# Mutating an antibody Fv against a DUF86 domain-containing protein

Our target is a bacterial DUF86 domain-containing protein: MSKHRDEKHYLSDILESIEAIEIYLEKISYEEFINDRKTYSATIRELEVIGEAVSKISDEIKAKYQDVLWQPIKDFRNKIVHEYFGIDYKMVWDIVKNELPILNSQISNIINDIV

We start from this Fv, with VH and VL each numbered sequentially: VH: EVQLVESGGGLVQPGGSLRLSCAASGFTFSKSKMNWVRQAPGKGLEWVGEIESESYEYTTHYAESVKGRFTISRDDSKNSLYLQMNSLKTEDTAVYYCARFGFSFFFSSNSPEFQFPWGQGTTVTVSS VL: DIVMTQTPLSLSVTPGQPASISCKSSQSLVYSLGKTLLNWVLQKPGQSPQRLIYEVSNRASGVPDRFSGSGSGTDFTLKISRVEAEDVGVYYCMQLLDLPTFGQGTKLEIK

In silico complex, binder last:
């Protein structure tokens, strides 16, 4: 059907969610982040959207761009909350601050390549 | 080419002070948690302490053996890491390395951004 | 703090023979997303340390395939299938789950 045209939409959804997180966390410290339930809930929601979008990307793309670890991104949404200790805020913060900017670049390159 | 270069080592008497520097290049220093590790003559590696990036408000942690005597700081505008050592003891005699440790959830650990760079070390000798 | 215990502390090996080093941690090194944060570091004579194995079993770039890592949870092993003269040095296990800690080191020498 139009499933291959839809891959650009899934890749774009990843970029949109990264941008949303950047907006949510603008001028937010780590201490403010862990104490602001609205902000960290919105951030976690966007990370879940990213994982959902990754689940829809073809194996062909994933095989070609192996510097990205696609399965960990997909599985991350299931690991954010520990059954006993609650939300792992440090892990969420580290991903958002250190890894999402790199992911943004990689996804942008993929979009440009499949034109 | 990721590079870390330590300096400031030397001979100092017990009770004295010394400041070590580490110049970084080839990676995004301002986003990196940085570490000091030392190695006494003929001994193994001992972690000394760490300083987080600005994203985690430059929080520091120290090994119990140096807590209260050593202070780690950084200047992101100069890509520089520092170790202020006060009240030095003979057991602080060692080669001091700066290093970046890390792992990635989303990328290969062999990617340039997640390698383990170590400096070449600077020697501190605490002796009367 | 997570205590890392290596055995043996010293090995003397005839070239071409295998070597095996054990590392035990005081608690599980398993973290989120299937990561086990155990690394092996080699310090050759007169050099700075360098990463040999990351995340239990993955060789760092440029590390020969005669080096292999294995283990789970708290028990880890580094193996060298055929020791060469260039393999001399001190091998450390190291964890990144919490504040970094190293094993005591295992000195490998050629007989």

Every structure and outcome we discuss comes from a computed prediction of the interface, and none from a measurement.

## VH E113F

We begin in CDR-H3 with VH E113F, which leaves predicted binding about the same. The glutamate rests against target I102, and the phenylalanine keeps that contact while reaching target Q106. Elsewhere, VH Y56 meets target D94 and VH F106 meets target L100. These additions bring no clear benefit, so we keep the starting design.

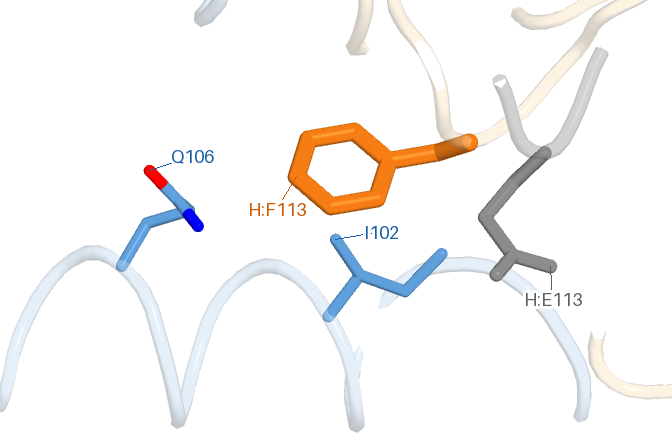
VH E113F, with the old side chain in gray, the new one in orange, and target I102 and Q106 in blue. Each close-up shows one of several predicted models, with close polar atoms joined by dashes; the text follows the consensus of the predictions, so the two can differ.

## VH S104K

With VH S104K, in the same loop, predicted affinity decreases sharply. The serine forms a hydrogen bond to target E99, whereas the mutant cannot be placed reliably on the target. You might expect lysine to pair well with a glutamate, but perhaps there is no room here for so long a side chain.

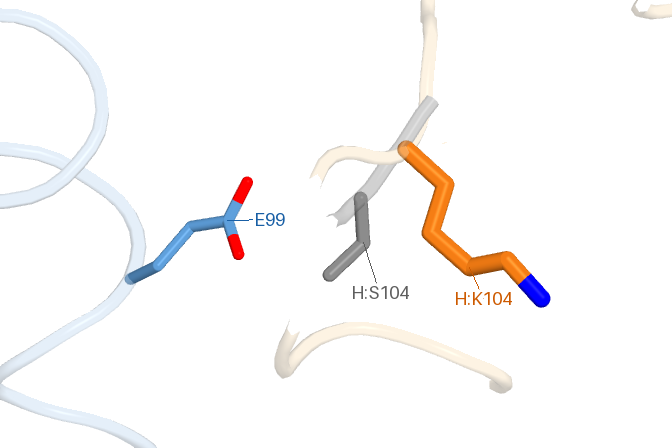
VH S104K beside target E99.

## VH S55Y + VH F106Y

VH S55Y + VH F106Y is expected to hurt badly. VH S55, in CDR-H2, lies against target K97. VH F106 nestles among target I73, F76, I95 and E99, and its backbone hydrogen-bonds to target L69 and E99. With both tyrosines, no convincing complex emerges. Burying a hydroxyl among mostly hydrophobic neighbors could be costly, as could the bulk added to CDR-H2, and we cannot separate the two.

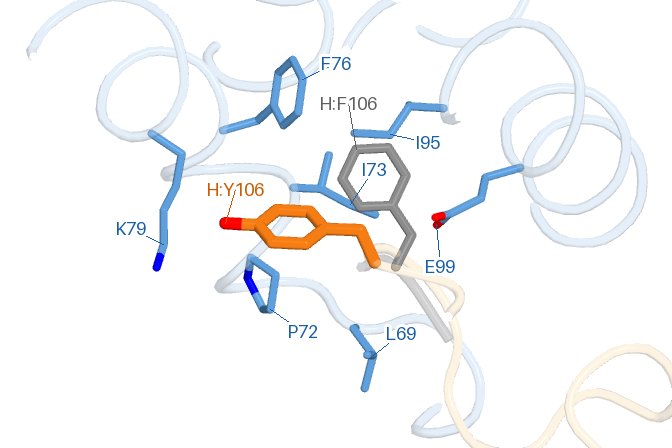
VH F106Y with target L69, P72, I73, F76, K79, I95 and E99.

## VH F105L + VL S32M

Predicted binding is essentially unchanged by VH F105L + VL S32M. The leucine keeps the phenylalanine's contact with target I95 and its backbone hydrogen bond to target E99, but gives up packing against target M91 and E99. In CDR-L1, the serine touches target M91, and methionine extends to target F76 and K79 too. A loss and a gain may be cancelling, and we carry neither mutation forward.

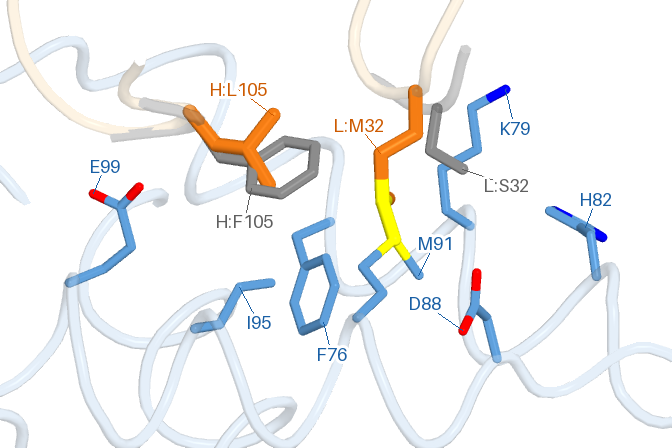
VH F105L + VL S32M among target residues including F76, K79, M91, I95 and E99.

## VH F114D

VH F114D greatly reduces predicted binding. This CDR-H3 phenylalanine leans on target I102, and with aspartate the binding mode becomes uncertain. A short, charged side chain is probably a poor partner for isoleucine, and nearby target E99 may repel it.

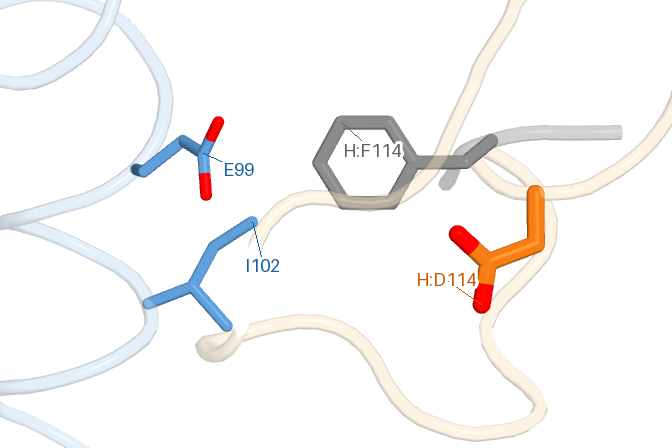
VH F114D, laid onto the earlier design's pose, with target E99 and I102.

## VH E113K

Reversing a charge with VH E113K makes little difference to predicted affinity. Lysine lies against target I102 just as glutamate does, which suggests that this contact depends on the carbon stem more than on the charged tip. The starting design remains the best design so far.

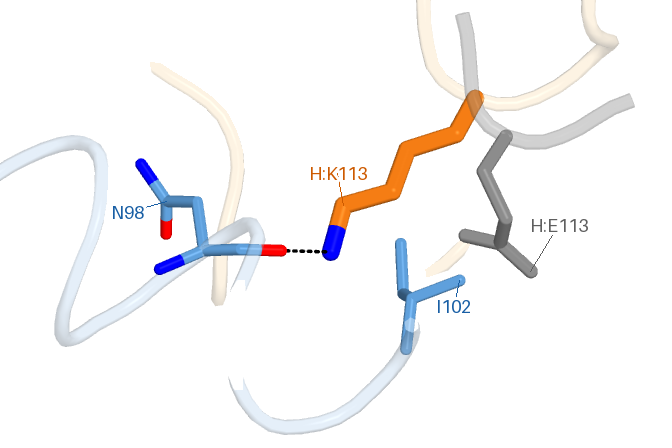
VH E113K near target N98 and I102.

## VH F107M + VH F114N

Predicted affinity decreases with VH F107M + VH F114N. VH F107 contacts target V68, E99, I102 and L103. Methionine keeps target V68 and I102 but trades the others for D67 and Q106, and VH S108 also settles against target D67. The asparagine loses target I102 and finds no lasting replacement. Weaker hydrophobic packing is a plausible cause, through either mutation or both.

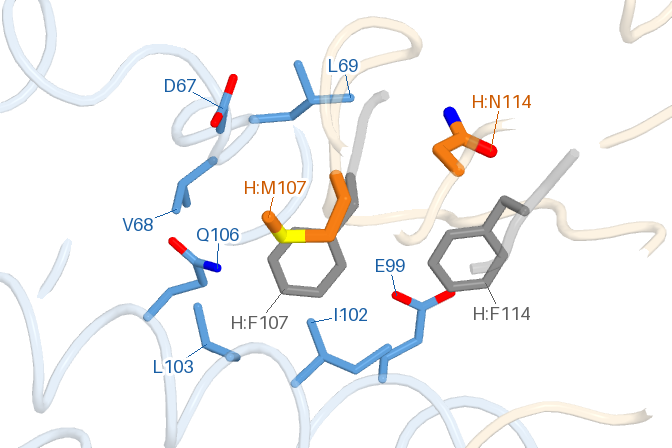
VH F107M + VH F114N with target residues including D67, V68, E99, I102, L103 and Q106.

## VH F105E + VL Y31F + VL S32N

The combination VH F105E + VL Y31F + VL S32N is expected to hurt. Where VH F105 covers target M91, I95 and E99, glutamate makes no stable contact. VL position 31 loses its light touch on target M91, and VL position 32 leaves that methionine to graze target F85 and I87.

The whole Fv shifts. VH K31 gains target N98 and VL L33 gains target H82, but the hydrogen bonds from VH S104 and VH F106 to the target are lost. A charge facing hydrophobic residues could be responsible, though this mutant does not isolate it.

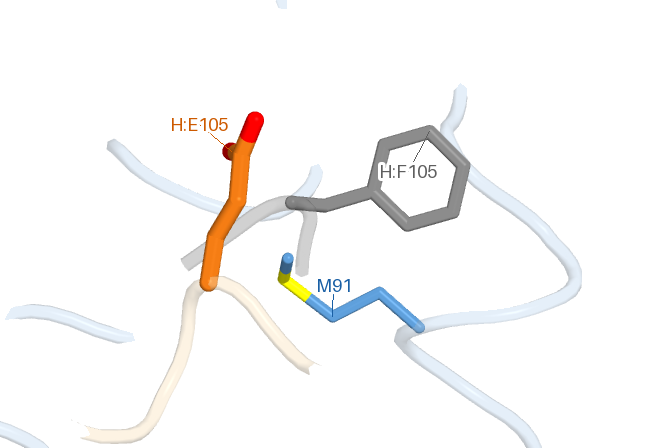
VH F105E and target M91, with the old binder laid onto the new pose.

## VH F114Y

With VH F114Y, predicted binding holds roughly steady. Either ring sits against target I102, so the hydroxyl seems tolerated as long as the aromatic surface remains. We keep the phenylalanine.

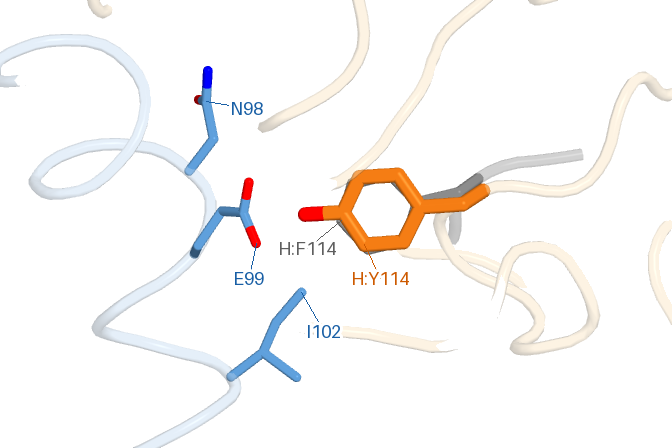
VH F114Y alongside target N98, E99 and I102.

## VH F107L

VH F107L improves predicted binding. Leucine lets go of target V68, retains target E99, I102 and L103, and adds a backbone hydrogen bond to that glutamate. Around it, VH Y56 gains packing with target D94 and VH S108 with target D67, while target E99 loses its hydrogen bond to VH S104 and its packing with VH F106. A smaller hydrophobic side chain may let the backbone settle more favorably. This mutant becomes the best design so far.

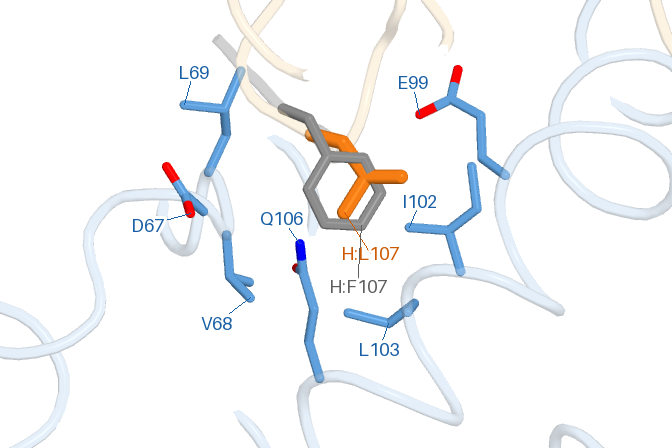
VH F107L among target residues including D67, V68, E99, I102 and L103.

## VH K31R + VL S32P + VL L33M

Predicted affinity increases when we add VH K31R + VL S32P + VL L33M. In CDR-H1, the lysine only brushes target K97 and N98, whereas arginine rests on target P101. In CDR-L1, proline gives up the serine's contact with target M91 and skims target D88, while VL Y31 now lies against target M91. Methionine keeps the leucine's partners, target F76, K79 and M91.

The arginine's reach may help, or proline may stiffen its loop, but we cannot assign the credit. All three mutations go forward.

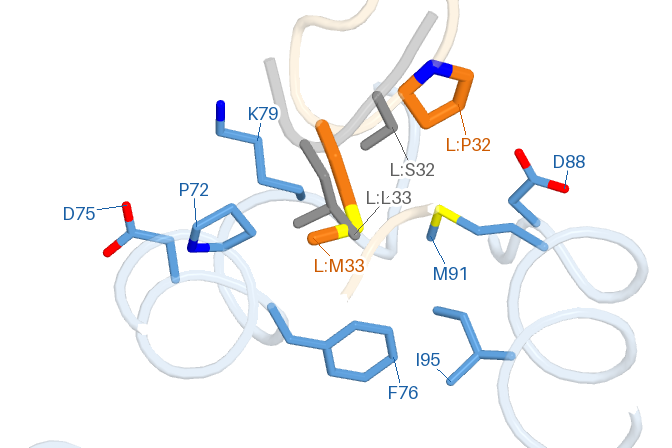
VL S32P + VL L33M with target residues including F76, K79, D88 and M91.

## VH E113Y

Against the best design so far, VH E113Y reduces predicted binding. Tyrosine touches target I102, as glutamate does. VH S104 switches from packing against target E99 to hydrogen bonding with it, and VH F106 exchanges target P72 for L100. These contacts do not readily explain the decrease, and we set the mutant aside.

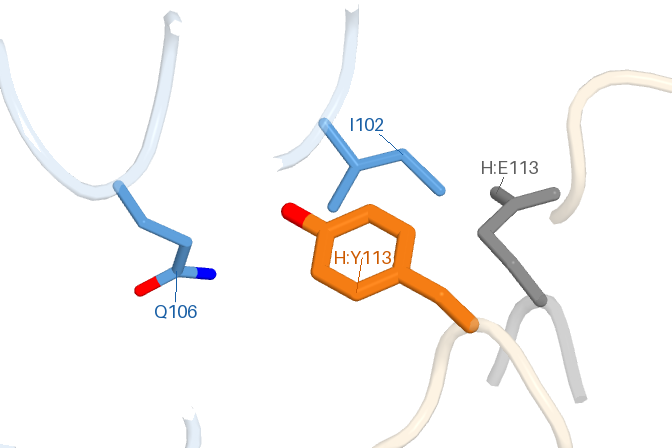
VH E113Y next to target I102 and Q106.

## VH S104G + VH E113Y

VH S104G + VH E113Y is expected to help. The serine presses against target E99, while glycine only grazes target L69 and E99. The tyrosine keeps target I102 and now hydrogen-bonds to target Q106. Other contacts rearrange: VH F106 trades target P72 for L100, VH L107 trades target L103 for V68, VH F114 leaves target I102, and VL Y31 gains a hydrogen bond to target D88.

Notice that only the glycine separates this mutant from the previous one. It may give the loop the room or flexibility to position the tyrosine, although we have not seen what glycine does alone. We carry the pair forward.

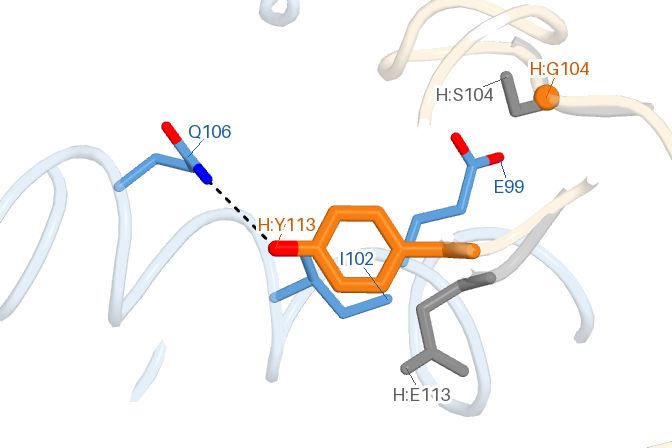
VH S104G + VH E113Y with target E99, I102 and Q106.

## VH F106V + VH L107Y + VH S111H

Predicted affinity decreases steeply with VH F106V + VH L107Y + VH S111H. Beforehand, VH F106 sits among target L47, I73, F76, I95 and L100, VH L107 meets target V68, E99 and I102, and VH S111 touches target D67. The mutant has no dependable placement. Valine may underfill the hydrophobic pocket, and the larger residues may crowd the loop, but their effects are entangled.

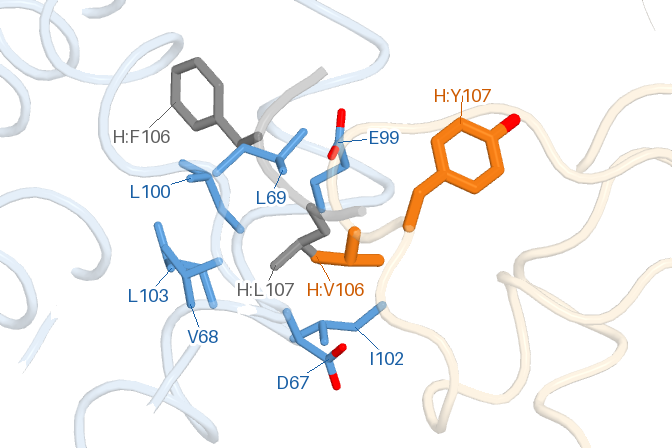
VH F106V + VH L107Y, laid onto the earlier design's pose, with target residues including V68, L69, E99, L100 and I102.

## VL M33E

VL M33E is expected to hurt a great deal. In the best design so far, the methionine lies against target P72, K79 and M91. Glutamate holds on to nothing, not even the lysine, and the hydrogen bond from VH Y113 to target Q106 also disappears. This patch seems to favor nonpolar packing over a possible charge pair.

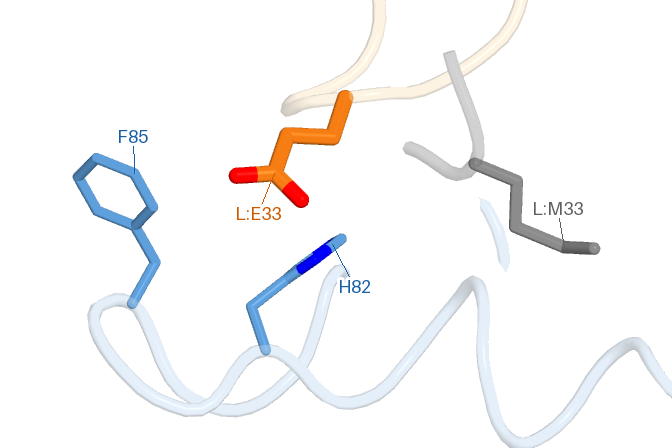
VL M33E with target H82 and F85, the old binder laid onto the new pose.

## VH E57R + VH F105Y + VL Y31A

Predicted binding is severely reduced by VH E57R + VH F105Y + VL Y31A. VH E57, in CDR-H2, has only a glancing contact with target S29. VH F105 covers target M91 and I95, while VL Y31 touches target M91 and hydrogen-bonds to target D88. The mutant's complex is too uncertain to read. Alanine removes both a ring and a hydrogen-bonding group, which could matter, but so could either VH mutation.

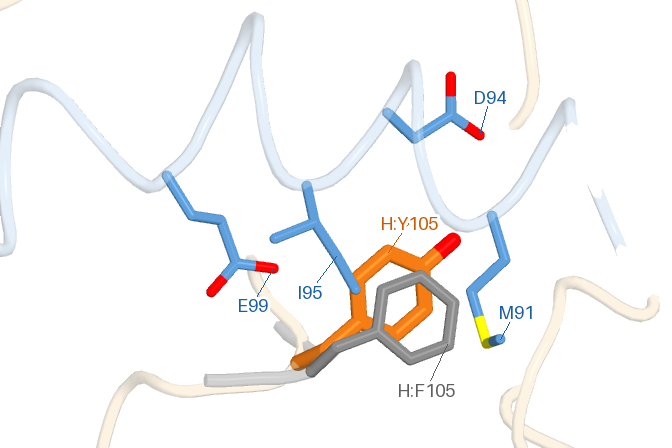
VH F105Y with target M91, D94, I95 and E99.

## VH F114R

VH F114R brings a large decrease in predicted affinity. The phenylalanine now rests against target E99, and arginine keeps that contact and even adds a salt bridge. However, VH Y113 loses its hydrogen bond to target Q106. Taken with the aspartate and tyrosine mutants, this suggests that an aromatic ring here supports the loop in a way neither charge can. We retain the phenylalanine.

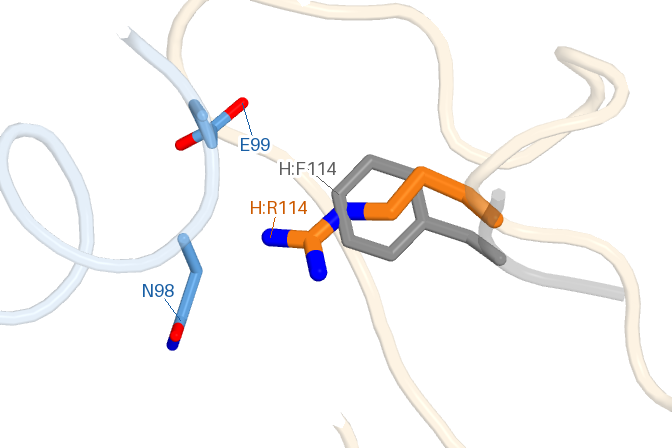
VH F114R beside target N98 and E99.

## VH K31R + VH S104G + VH F107L + VH E113Y + VL S32P + VL L33M

The best design overall carries these six mutations. Its predicted binding is greatly improved over the start, and its interface is modelled with confidence.

Here is its sequence: VH: EVQLVESGGGLVQPGGSLRLSCAASGFTFSRSKMNWVRQAPGKGLEWVGEIESESYEYTTHYAESVKGRFTISRDDSKNSLYLQMNSLKTEDTAVYYCARFGFGFFLSSNSPYFQFPWGQGTTVTVSS VL: DIVMTQTPLSLSVTPGQPASISCKSSQSLVYPMGKTLLNWVLQKPGQSPQRLIYEVSNRASGVPDRFSGSGSGTDFTLKISRVEAEDVGVYYCMQLLDLPTFGQGTKLEIK

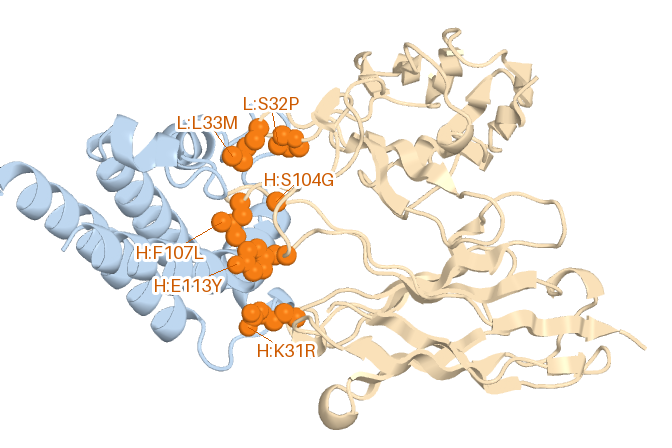
The whole final complex, with the target in pale blue, the binder in pale orange, and side chains that differ from the start as orange spheres.

So what does this target want? The predictions favor a CDR-H3 that combines hydrophobic side chains with backbone hydrogen bonds to target D67, L69 and E99. At its center, VH F106 fills the pocket lined by target L47, I73, F76, I95 and L100. VH 105 appears to suit a nonpolar residue, VH 107 prefers leucine to phenylalanine, and VH 114 wants an aromatic ring. Tyrosine at VH 113 is favored when paired with glycine at VH 104.

Around that core, the models have VH S55 and VH Y56 hydrogen-bonding to target W93 and D94, respectively, and VL Y31 to target D88. They favor a nonpolar side chain at VL 33, with methionine there, VL P32 and VH R31 supported as a group.

The predictions argue against lysine at VH 104, glutamate at VL 33, and aspartate or arginine at VH 114. More tentatively, since the evidence comes from combined mutations, they discourage replacing VH F106 or adding polarity at VH 105. In these models, an opposite charge nearby on the target is not enough to make a charged side chain fit.